# Editing a nanobody against UPF0342 protein AKG39_02300

The target was UPF0342 protein AKG39_02300, from Bacillota.

Target sequence: MNVYDEANNLAKALKESSEYKNFLEAKVKLEKDAEKYEMAKDYMRKQMEVQSMQMMGQELTEEQISSYNTLANTIMGIPEIAEFFQTQMYFSVIFQDITDIIAKAVDLDMGLFDENGEVCGS

Starting nanobody, numbered sequentially along the chain: QVQLVESGGGLVRTGGSLRLSCAASGSFVSIEYVKWYRQAPGLQREWIATIVNDEFTRYASSVEGRFTGSRENEETVYLYLNNLEPEDTAVYYCEVKLGPLGRSYWGQGTQVTVSS

Here is the predicted structure of the unmutated complex.
């Protein structure tokens, strides 16, 4: 069994999945409207900023959370943008699940225990 | 701060059923998706289910057809465990992705024990 051949087979299965096709279709539809596409990219940049703050141990203030939720509600009210992010999430979740399947198969414990060997939520 | 509560575990005989729940509390967040995992003593954690909404649920082959996930509301997700077997004995954990923050939280786990 060749690990790289199997990885290529997995990539082919992902590319042929309805989740990937739905994501690609939603992305193409969104990209045809420059204004909406820029709004979606601006929202993605904000998500990355929040994620970066959380990785550095910073917590959002209540005002920042409220402001972000208002932006999110506005953005998700635009069908093409909502569809793009929903299909992106569906496809992303499949990657996460595949990673967990692989980690279990090779006895890697990814993300269940904290640095002290305790179950999450310590 | 966000709090995550798992419940519904217990002792059941082979062939029995349980309903696990995963509930998040916090006035500014809602569940985007829940993933369920289990870990038997001495074994690695196993992904078993992902529940996003009524149209998107995914299951590991070991539980497909027996376990069913559903969303109760924006804060609570259920996992129905049917036709339980001794091999299903484990601590069950939920991982919850909350709101627009893109952050995941883990519960402390709920014990499921299936006797012969």
């Amino acid at each position: 069994m060749n690990v790289y051949d199997e990885a290529n087979n997995l990539a082919k299965a992902l590319k042929e999945s309805s989740e990937y096709k739905n994501f690609l279709e939603a992305k193409v539809k969104l990209e045809k409207d420059a204004e909406k596409y820029e709004m979606a990219k601006d929202y993605m940049r904000k998500q990355m900023e929040v994620q970066s703050m959380q990785m550095m141990g910073q917590e959002l203030t209540e005002e920042q959370i409220s402001s972000y939720n208002t932006l999110a509600n506005t953005i998700m009210g635009i069908p093409e943008i909502a569809e793009f992010f929903q299909t992106q999430m569906y496809f992303s979740v499949i990657f996460q699940d595949i990673t967990d399947i692989i980690a279990k198969a090779v006895d890697l414990d990814m993300g269940l225990f904290d640095e002290n060997g305790e179950v999450c939520g310590s | 701060q966000v709090q995550l509560v798992e419940s519904g575990g217990g002792l059941v005989r082979t062939g029995g059923s349980l309903r696990l729940s995963c509930a998040a509390s916090g006035s500014f967040v809602s569940i985007e998706y829940v993933k369920w995992y289990r870990q038997a003593p001495g074994l690695q954690r196993e992904w078993i289910a992902t529940i996003v909404n009524d149209e998107f649920t995914r299951y590991a082959s070991s539980v497909e057809g027996r376990f069913t996930g559903s969303r109760e509301n924006e804060e609570t997700v259920y996992l129905y465990l049917n036709n339980l077997e001794p091999e299903d004995t484990a601590v069950y954990y939920c991982e919850v992705k909350l709101g627009p923050l893109g952050r995941s939280y883990w519960g402390q786990g709920t014990q499921v024990t299936v006797s012969s």

All structures and binding effects described here came from computational prediction, and none was measured at the bench.

## 1. F56I

Binder Phe56, in CDR2, rested against target Tyr90, Val93 and Ile94. The predicted binding outlook for F56I was strongly negative. The variant could not be placed confidently on the target, suggesting that a smaller, branched side chain was a poor substitute for the ring.

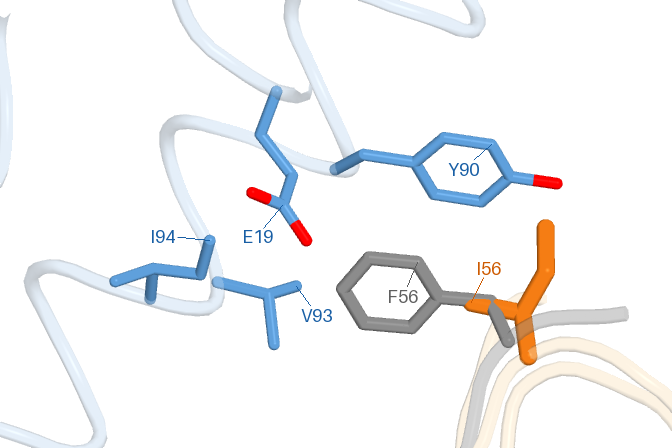
F56I laid onto the earlier pose, with the old side chain gray, the new one orange, and target Glu19, Tyr90, Val93 and Ile94 blue. In every panel, a dashed line is a polar contact in that particular model; the text follows the consensus of the predictions, so the two can differ.

## 2. Y33S

Binder Tyr33, in CDR1, touched target Met89 and Val93 and hydrogen-bonded to Gln96. With Y33S, much predicted affinity was lost. No reliable pose emerged. Serine kept a hydroxyl but probably lacked the reach and bulk to make those contacts.

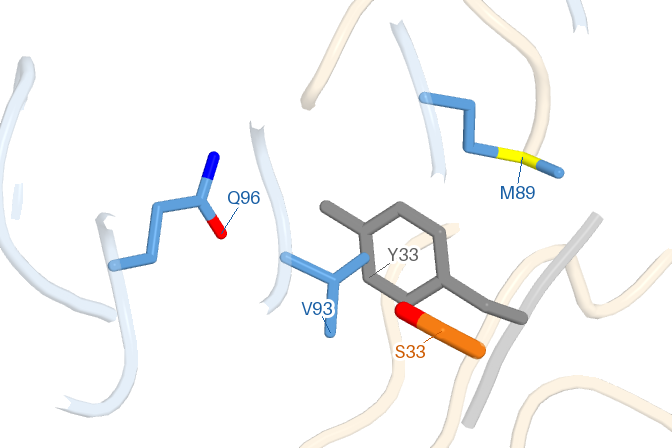
Y33S beside target Met89, Val93 and Gln96.

## 3. P100L+R103L

In the binder's CDR3, Pro100 met target Ala72, and Arg103 lay against target Gln54. Set against the running best, P100L+R103L was far inferior in modelled binding. Its placement was uncertain. Losing either proline's stiffness or arginine's long polar side chain could have been responsible.

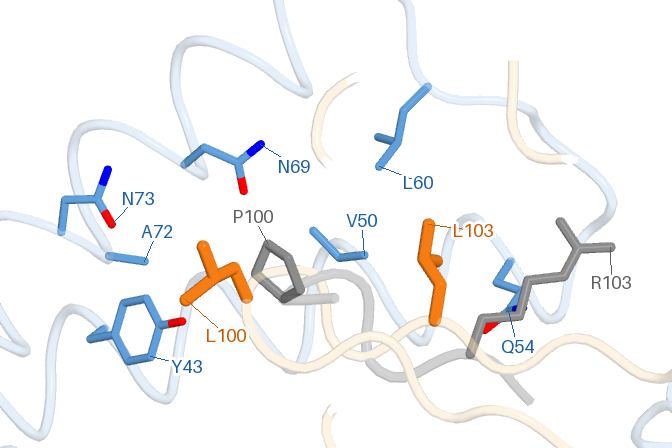
P100L+R103L with nearby target residues, including Gln54 and Ala72.

## 4. K35N+T50H

Binder Lys35, in CDR1, formed a salt bridge with target Asp97 and a hydrogen bond with Gln96. Binder Thr50, in CDR2, hydrogen-bonded to the same aspartate, and both touched target Val93. The computed outlook for K35N+T50H was very poor. No dependable pose was found, perhaps because asparagine removed the charge pairing or histidine crowded the site.

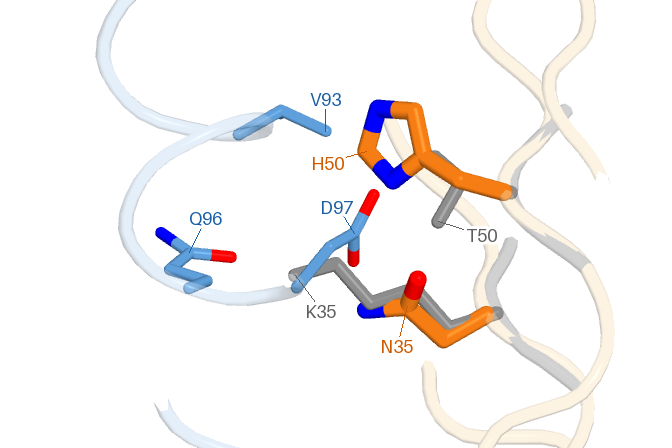
K35N+T50H laid onto the earlier pose, near target Val93, Gln96 and Asp97.

## 5. F28G

Binder Phe28, in CDR1, leaned on target Ile65 while its backbone hydrogen-bonded to target Asn69. With F28G, predicted affinity was essentially neither gained nor lost, and the starting design remained the running best. Gly28 made no lasting contact, so the ring appeared dispensable despite having touched the target.

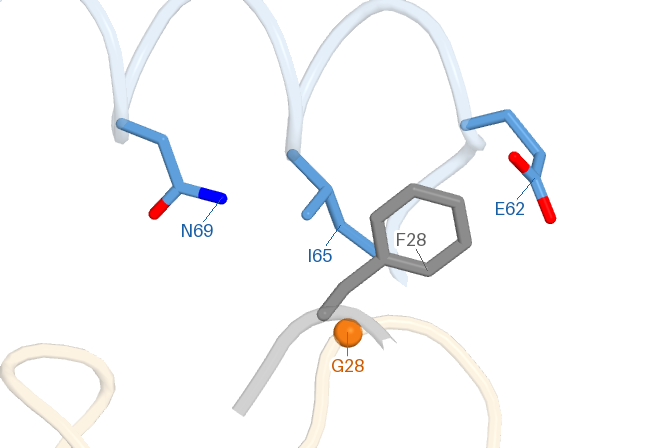
F28G beside target Glu62, Ile65 and Asn69.

## 6. F28G+G99F

This variant again removed the ring beside target Ile65 and added one at binder Gly99, a CDR3 residue without stable contacts. Its predicted binding was superior, and F28G+G99F became the running best. The pose shifted, and Phe99 settled against target Ala72 and Met76, while Gly28 held no steady contact. Because F28G alone had been neutral, the gain probably came from the new ring covering nonpolar surface.

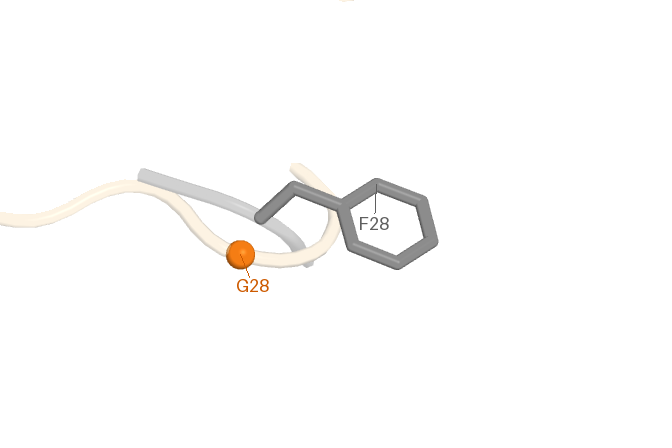
The F28G site, with the old binder laid onto the new pose.

## 7. E32F+P100L

In the new pose, binder Glu32 in CDR1 touched target Met89, and binder Pro100 met target Tyr68, Asn69 and Ala72. The modelled outlook for E32F+P100L was sharply negative. No convincing pose formed. Both variants containing P100L had fared badly, hinting that proline shaped the loop, although neither isolated that edit.

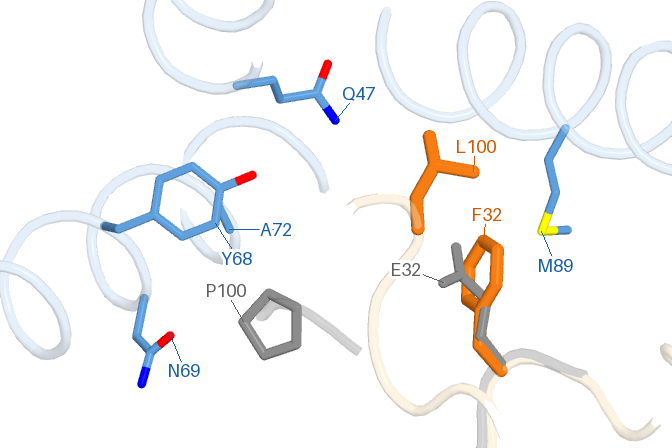
E32F+P100L laid onto the earlier pose, near target residues including Tyr68, Ala72 and Met89.

## 8. F56I

Binder Phe56 now contacted target Glu19, Tyr90 and Ile94. When F56I was repeated in this background, a large amount of predicted affinity was lost. Ile56 reached only Tyr90, the pose moved, and binder Glu32 left target Met89. Hydrophobicity alone seemed insufficient without the breadth of the ring.

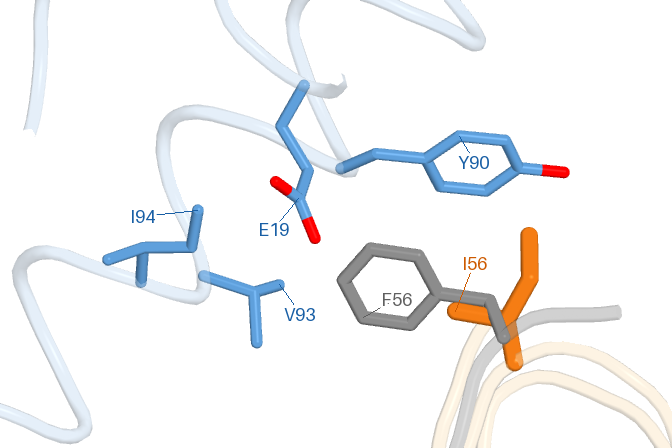
F56I beside target Glu19, Tyr90, Val93 and Ile94.

## 9. F56L+L101Y

Binder Phe56 covered that same patch, and Leu101 in CDR3 touched target Ile65. Compared with the running best, F56L+L101Y was predicted to bind far more weakly. The complex could not be modelled with confidence. Losing the Phe56 ring was a plausible cause, though the larger tyrosine may have contributed.

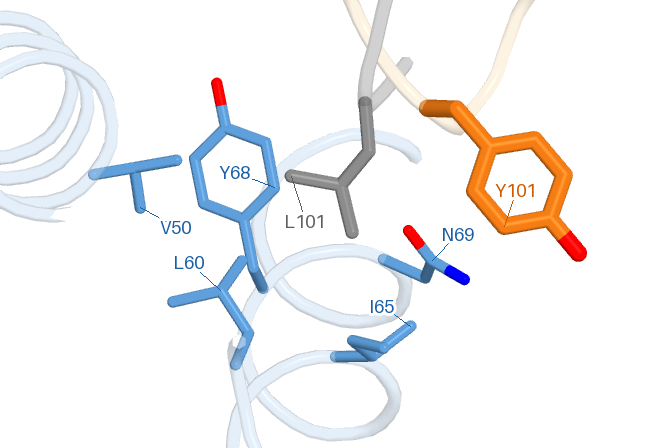
L101Y laid onto the earlier pose, near target residues including Leu60, Ile65 and Tyr68.

## 10. T57I+K97N

Neither binder Thr57 in CDR2 nor binder Lys97 in CDR3 had a persistent target contact. The predicted outlook for T57I+K97N was positive, and both edits joined the running best. The new side chains did not engage the target either, and binder Trp47 lost its contact with target Asp100. The contacts did not explain the gain.

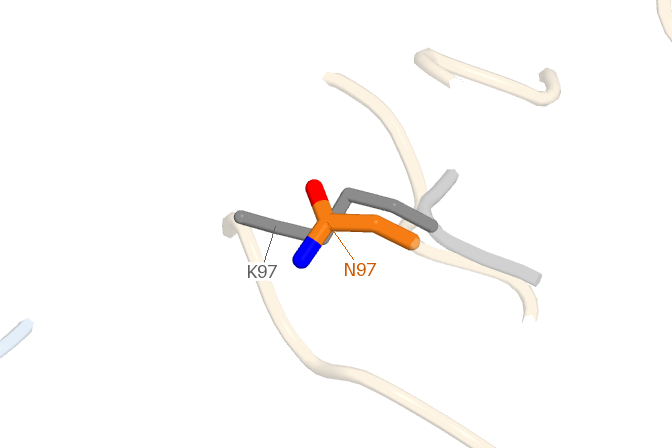
The K97N site, with no target residue close enough to draw.

## 11. N53F+F56V

In the binder's CDR2, Asn53 hydrogen-bonded to target Tyr90, while Phe56 spanned target Glu19, Tyr90, Val93 and Ile94. As a result of N53F+F56V, computed affinity was lost. In a shifted pose, Phe53 met target Gln86, Met89 and Tyr90, but Val56 had no stable partner, and binder Trp47 let go of target Asp97 and Ile101. The added packing apparently could not repay those losses.

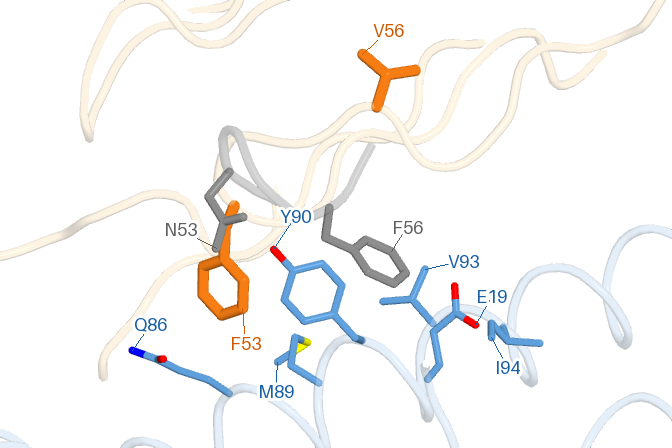
N53F+F56V among target Glu19, Gln86, Met89, Tyr90, Val93 and Ile94.

## 12. F56G+E95L

This variant stripped binder Phe56 from the patch around target Tyr90 and replaced binder Glu95, a CDR3 residue with no regular contact. Against the running best, F56G+E95L was inferior in predicted binding. Neither new residue engaged the target, and binder Thr50 lost its packing with target Val93. Binder Lys35 and Tyr37 gained interactions with target Asp100, but the missing ring probably mattered more.

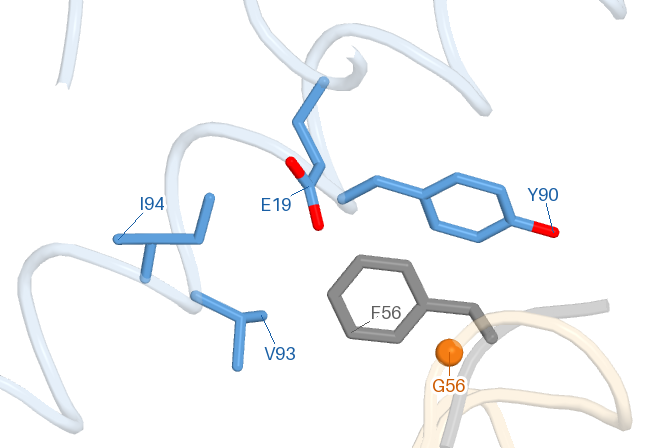
F56G beside target Glu19, Tyr90, Val93 and Ile94.

## 13. G102A

Binder Gly102, in CDR3, made no consistent contact. The computed outlook for G102A was favorable, and it was carried into the running best. Ala102 only grazed target Val50 and Gln51, but the loop's contacts rearranged. The binder's Leu101 backbone gained a hydrogen bond to target Gln54, its Phe99 traded target Met76 for Asn69, and its Pro100 traded target Asn69 and Ala72 for Ile65. Alanine allows fewer backbone conformations than glycine and may have steadied a useful loop shape.

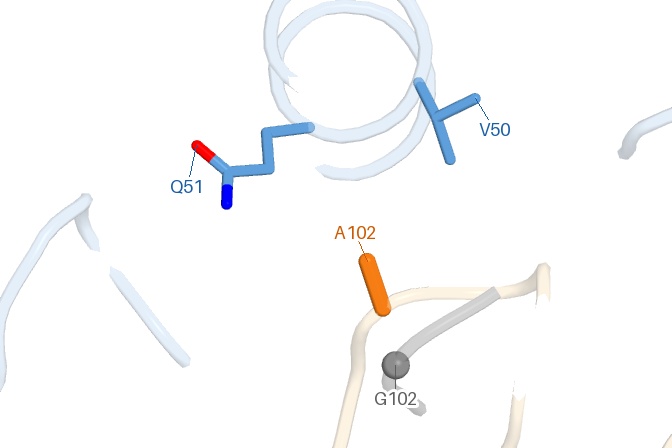
G102A beside target Val50 and Gln51.

## 14. Y33F+S104R

Binder Tyr33 touched target Val93 and hydrogen-bonded to Gln96, while binder Ser104 in CDR3 had no steady partner. With Y33F+S104R, predicted affinity fell steeply. Phe33 packed against target Met89 and Val93 but could not form the hydrogen bond, and Arg104 merely brushed target Phe113 and Glu118. Together with Y33S, this suggested that position 33 needed both ring and hydroxyl, although the arginine may have shared the blame.

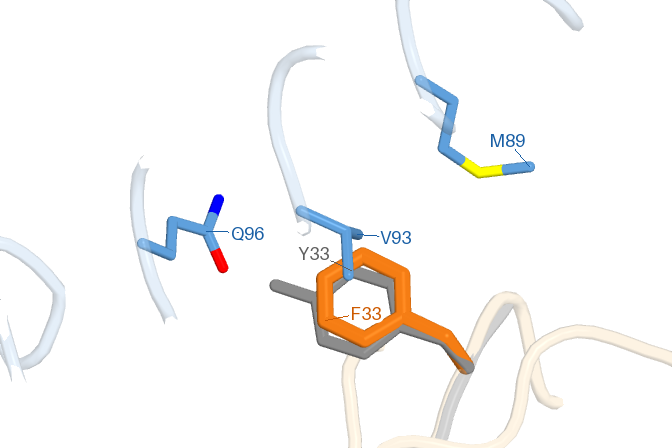
Y33F beside target Met89, Val93 and Gln96.

## 15. N53W

Binder Asn53 offered a hydrogen bond to target Tyr90. Set against the running best, N53W was far inferior in computed binding. Trp53 lay against Tyr90 without that bond, the pose shifted, and CDR3 lost the contacts its residues 99 to 101 had gained with G102A. As in the variant containing N53F, a bulky ring here may have pushed the binder out of position.

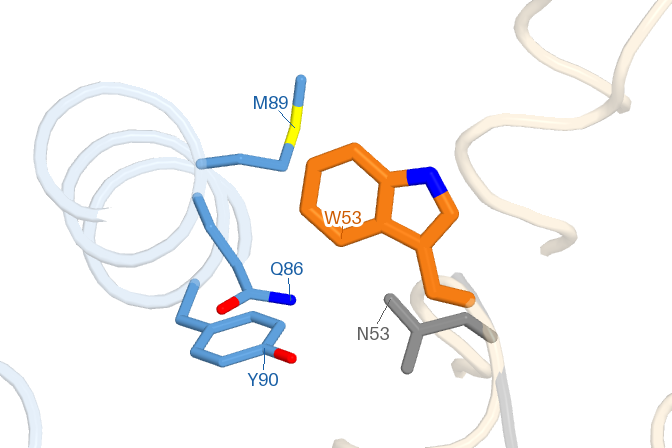
N53W beside target Gln86, Met89 and Tyr90.

## 16. T50A

Binder Thr50 touched target Val93 and hydrogen-bonded to target Asp97. The predicted outlook for T50A was strongly unfavorable. Ala50 scarcely reached either residue, and binder Gln44 lost its hydrogen bond to target Asp107. Threonine probably suited this spot by offering both a methyl group and a hydroxyl in a small space.

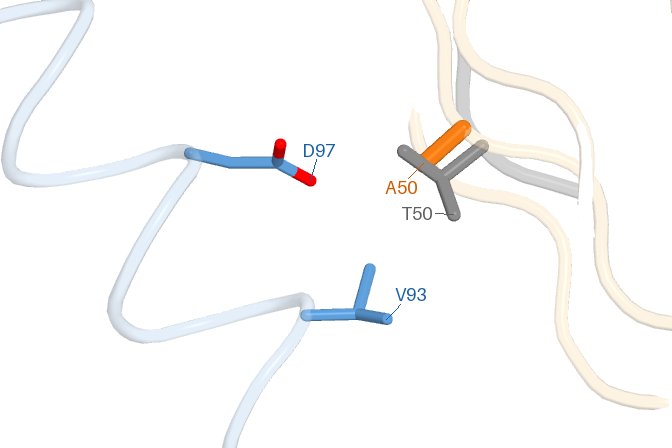
T50A beside target Val93 and Asp97.

## 17. A102P+S104Q

Binder Ala102 lightly touched target Val50 and Gln51, and binder Ser104 remained unengaged. Following A102P+S104Q, modelled affinity was lost. Pro102 packed against target Val50 and Tyr68, while Gln104 found no lasting partner. The pose shifted, and binder Gly28 and Phe99 lost contacts with target Asn69. Proline may have bent the loop unfavorably, but its effect was not isolated.

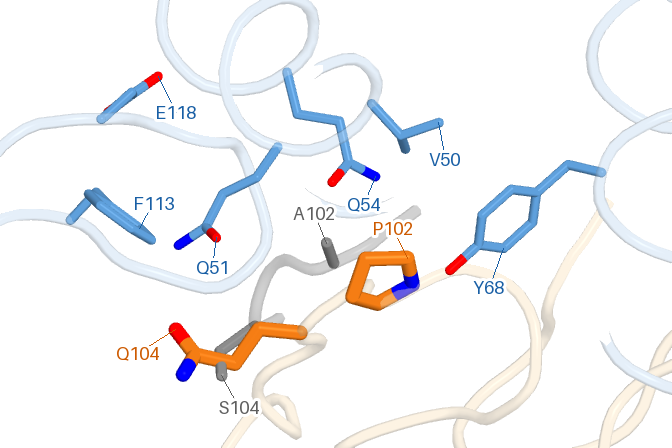
A102P+S104Q with nearby target residues, including Val50, Gln51 and Tyr68.

## 18. S104P

Binder Ser104 had no stable contact to give up. Compared with the running best, S104P was inferior in predicted binding. Pro104 made none either, and the backbone hydrogen bond from binder Leu101 to target Gln54 disappeared. Proline's constraint probably distorted the neighboring loop.

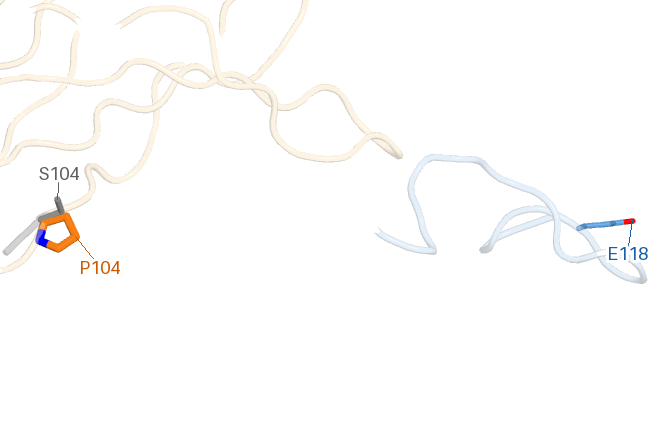
S104P beside target Glu118.

## The final design and what the target favored

The overall best was variant 13, carrying F28G+T57I+K97N+G99F+G102A. It was predicted to bind far better than the starting nanobody, with a confidently modelled interface.

Final sequence: QVQLVESGGGLVRTGGSLRLSCAASGSGVSIEYVKWYRQAPGLQREWIATIVNDEFIRYASSVEGRFTGSRENEETVYLYLNNLEPEDTAVYYCEVNLFPLARSYWGQGTQVTVSS

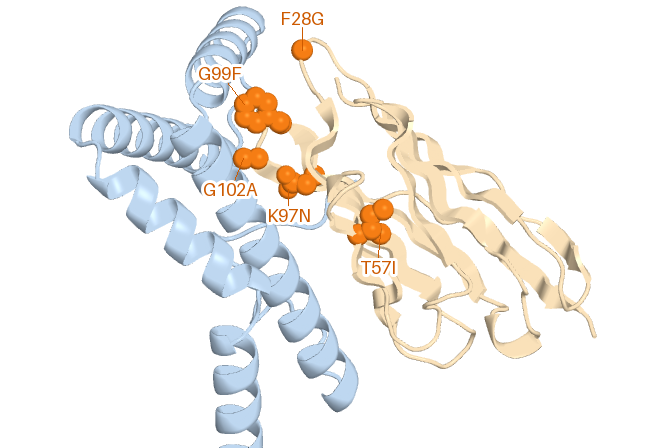
The final complex, with the target pale blue, the binder pale orange, and side chains that differ from the start as orange spheres.

The predictions favored a mixed nonpolar and polar grip on the target helix from Met89 to Ile101. On the binder, that meant an aromatic ring at 56, tyrosine at 33, and compact hydrogen-bonding residues at 50 and 53. Binder Lys35 and Trp47 also engaged target Asp97, while binder Arg58 paired with target Glu19 and binder Gln44 with target Asp107, though none of these was edited alone.

In CDR3, the predictions favored phenylalanine at 99 against target Asn69 and Ala72, alanine at 102, and probably proline at 100, with binder Leu101 and Arg103 hydrogen-bonding to target Gln54. Binder position 28 appeared to need no side chain.

They argued against shrinking binder residues 33, 50 or 56, placing a large ring at 53, or introducing proline at 104 and possibly 102. An added contact was not enough on its own: binder Tyr37 gained a hydrogen bond to target Asp100 in several variants whose predicted binding still declined.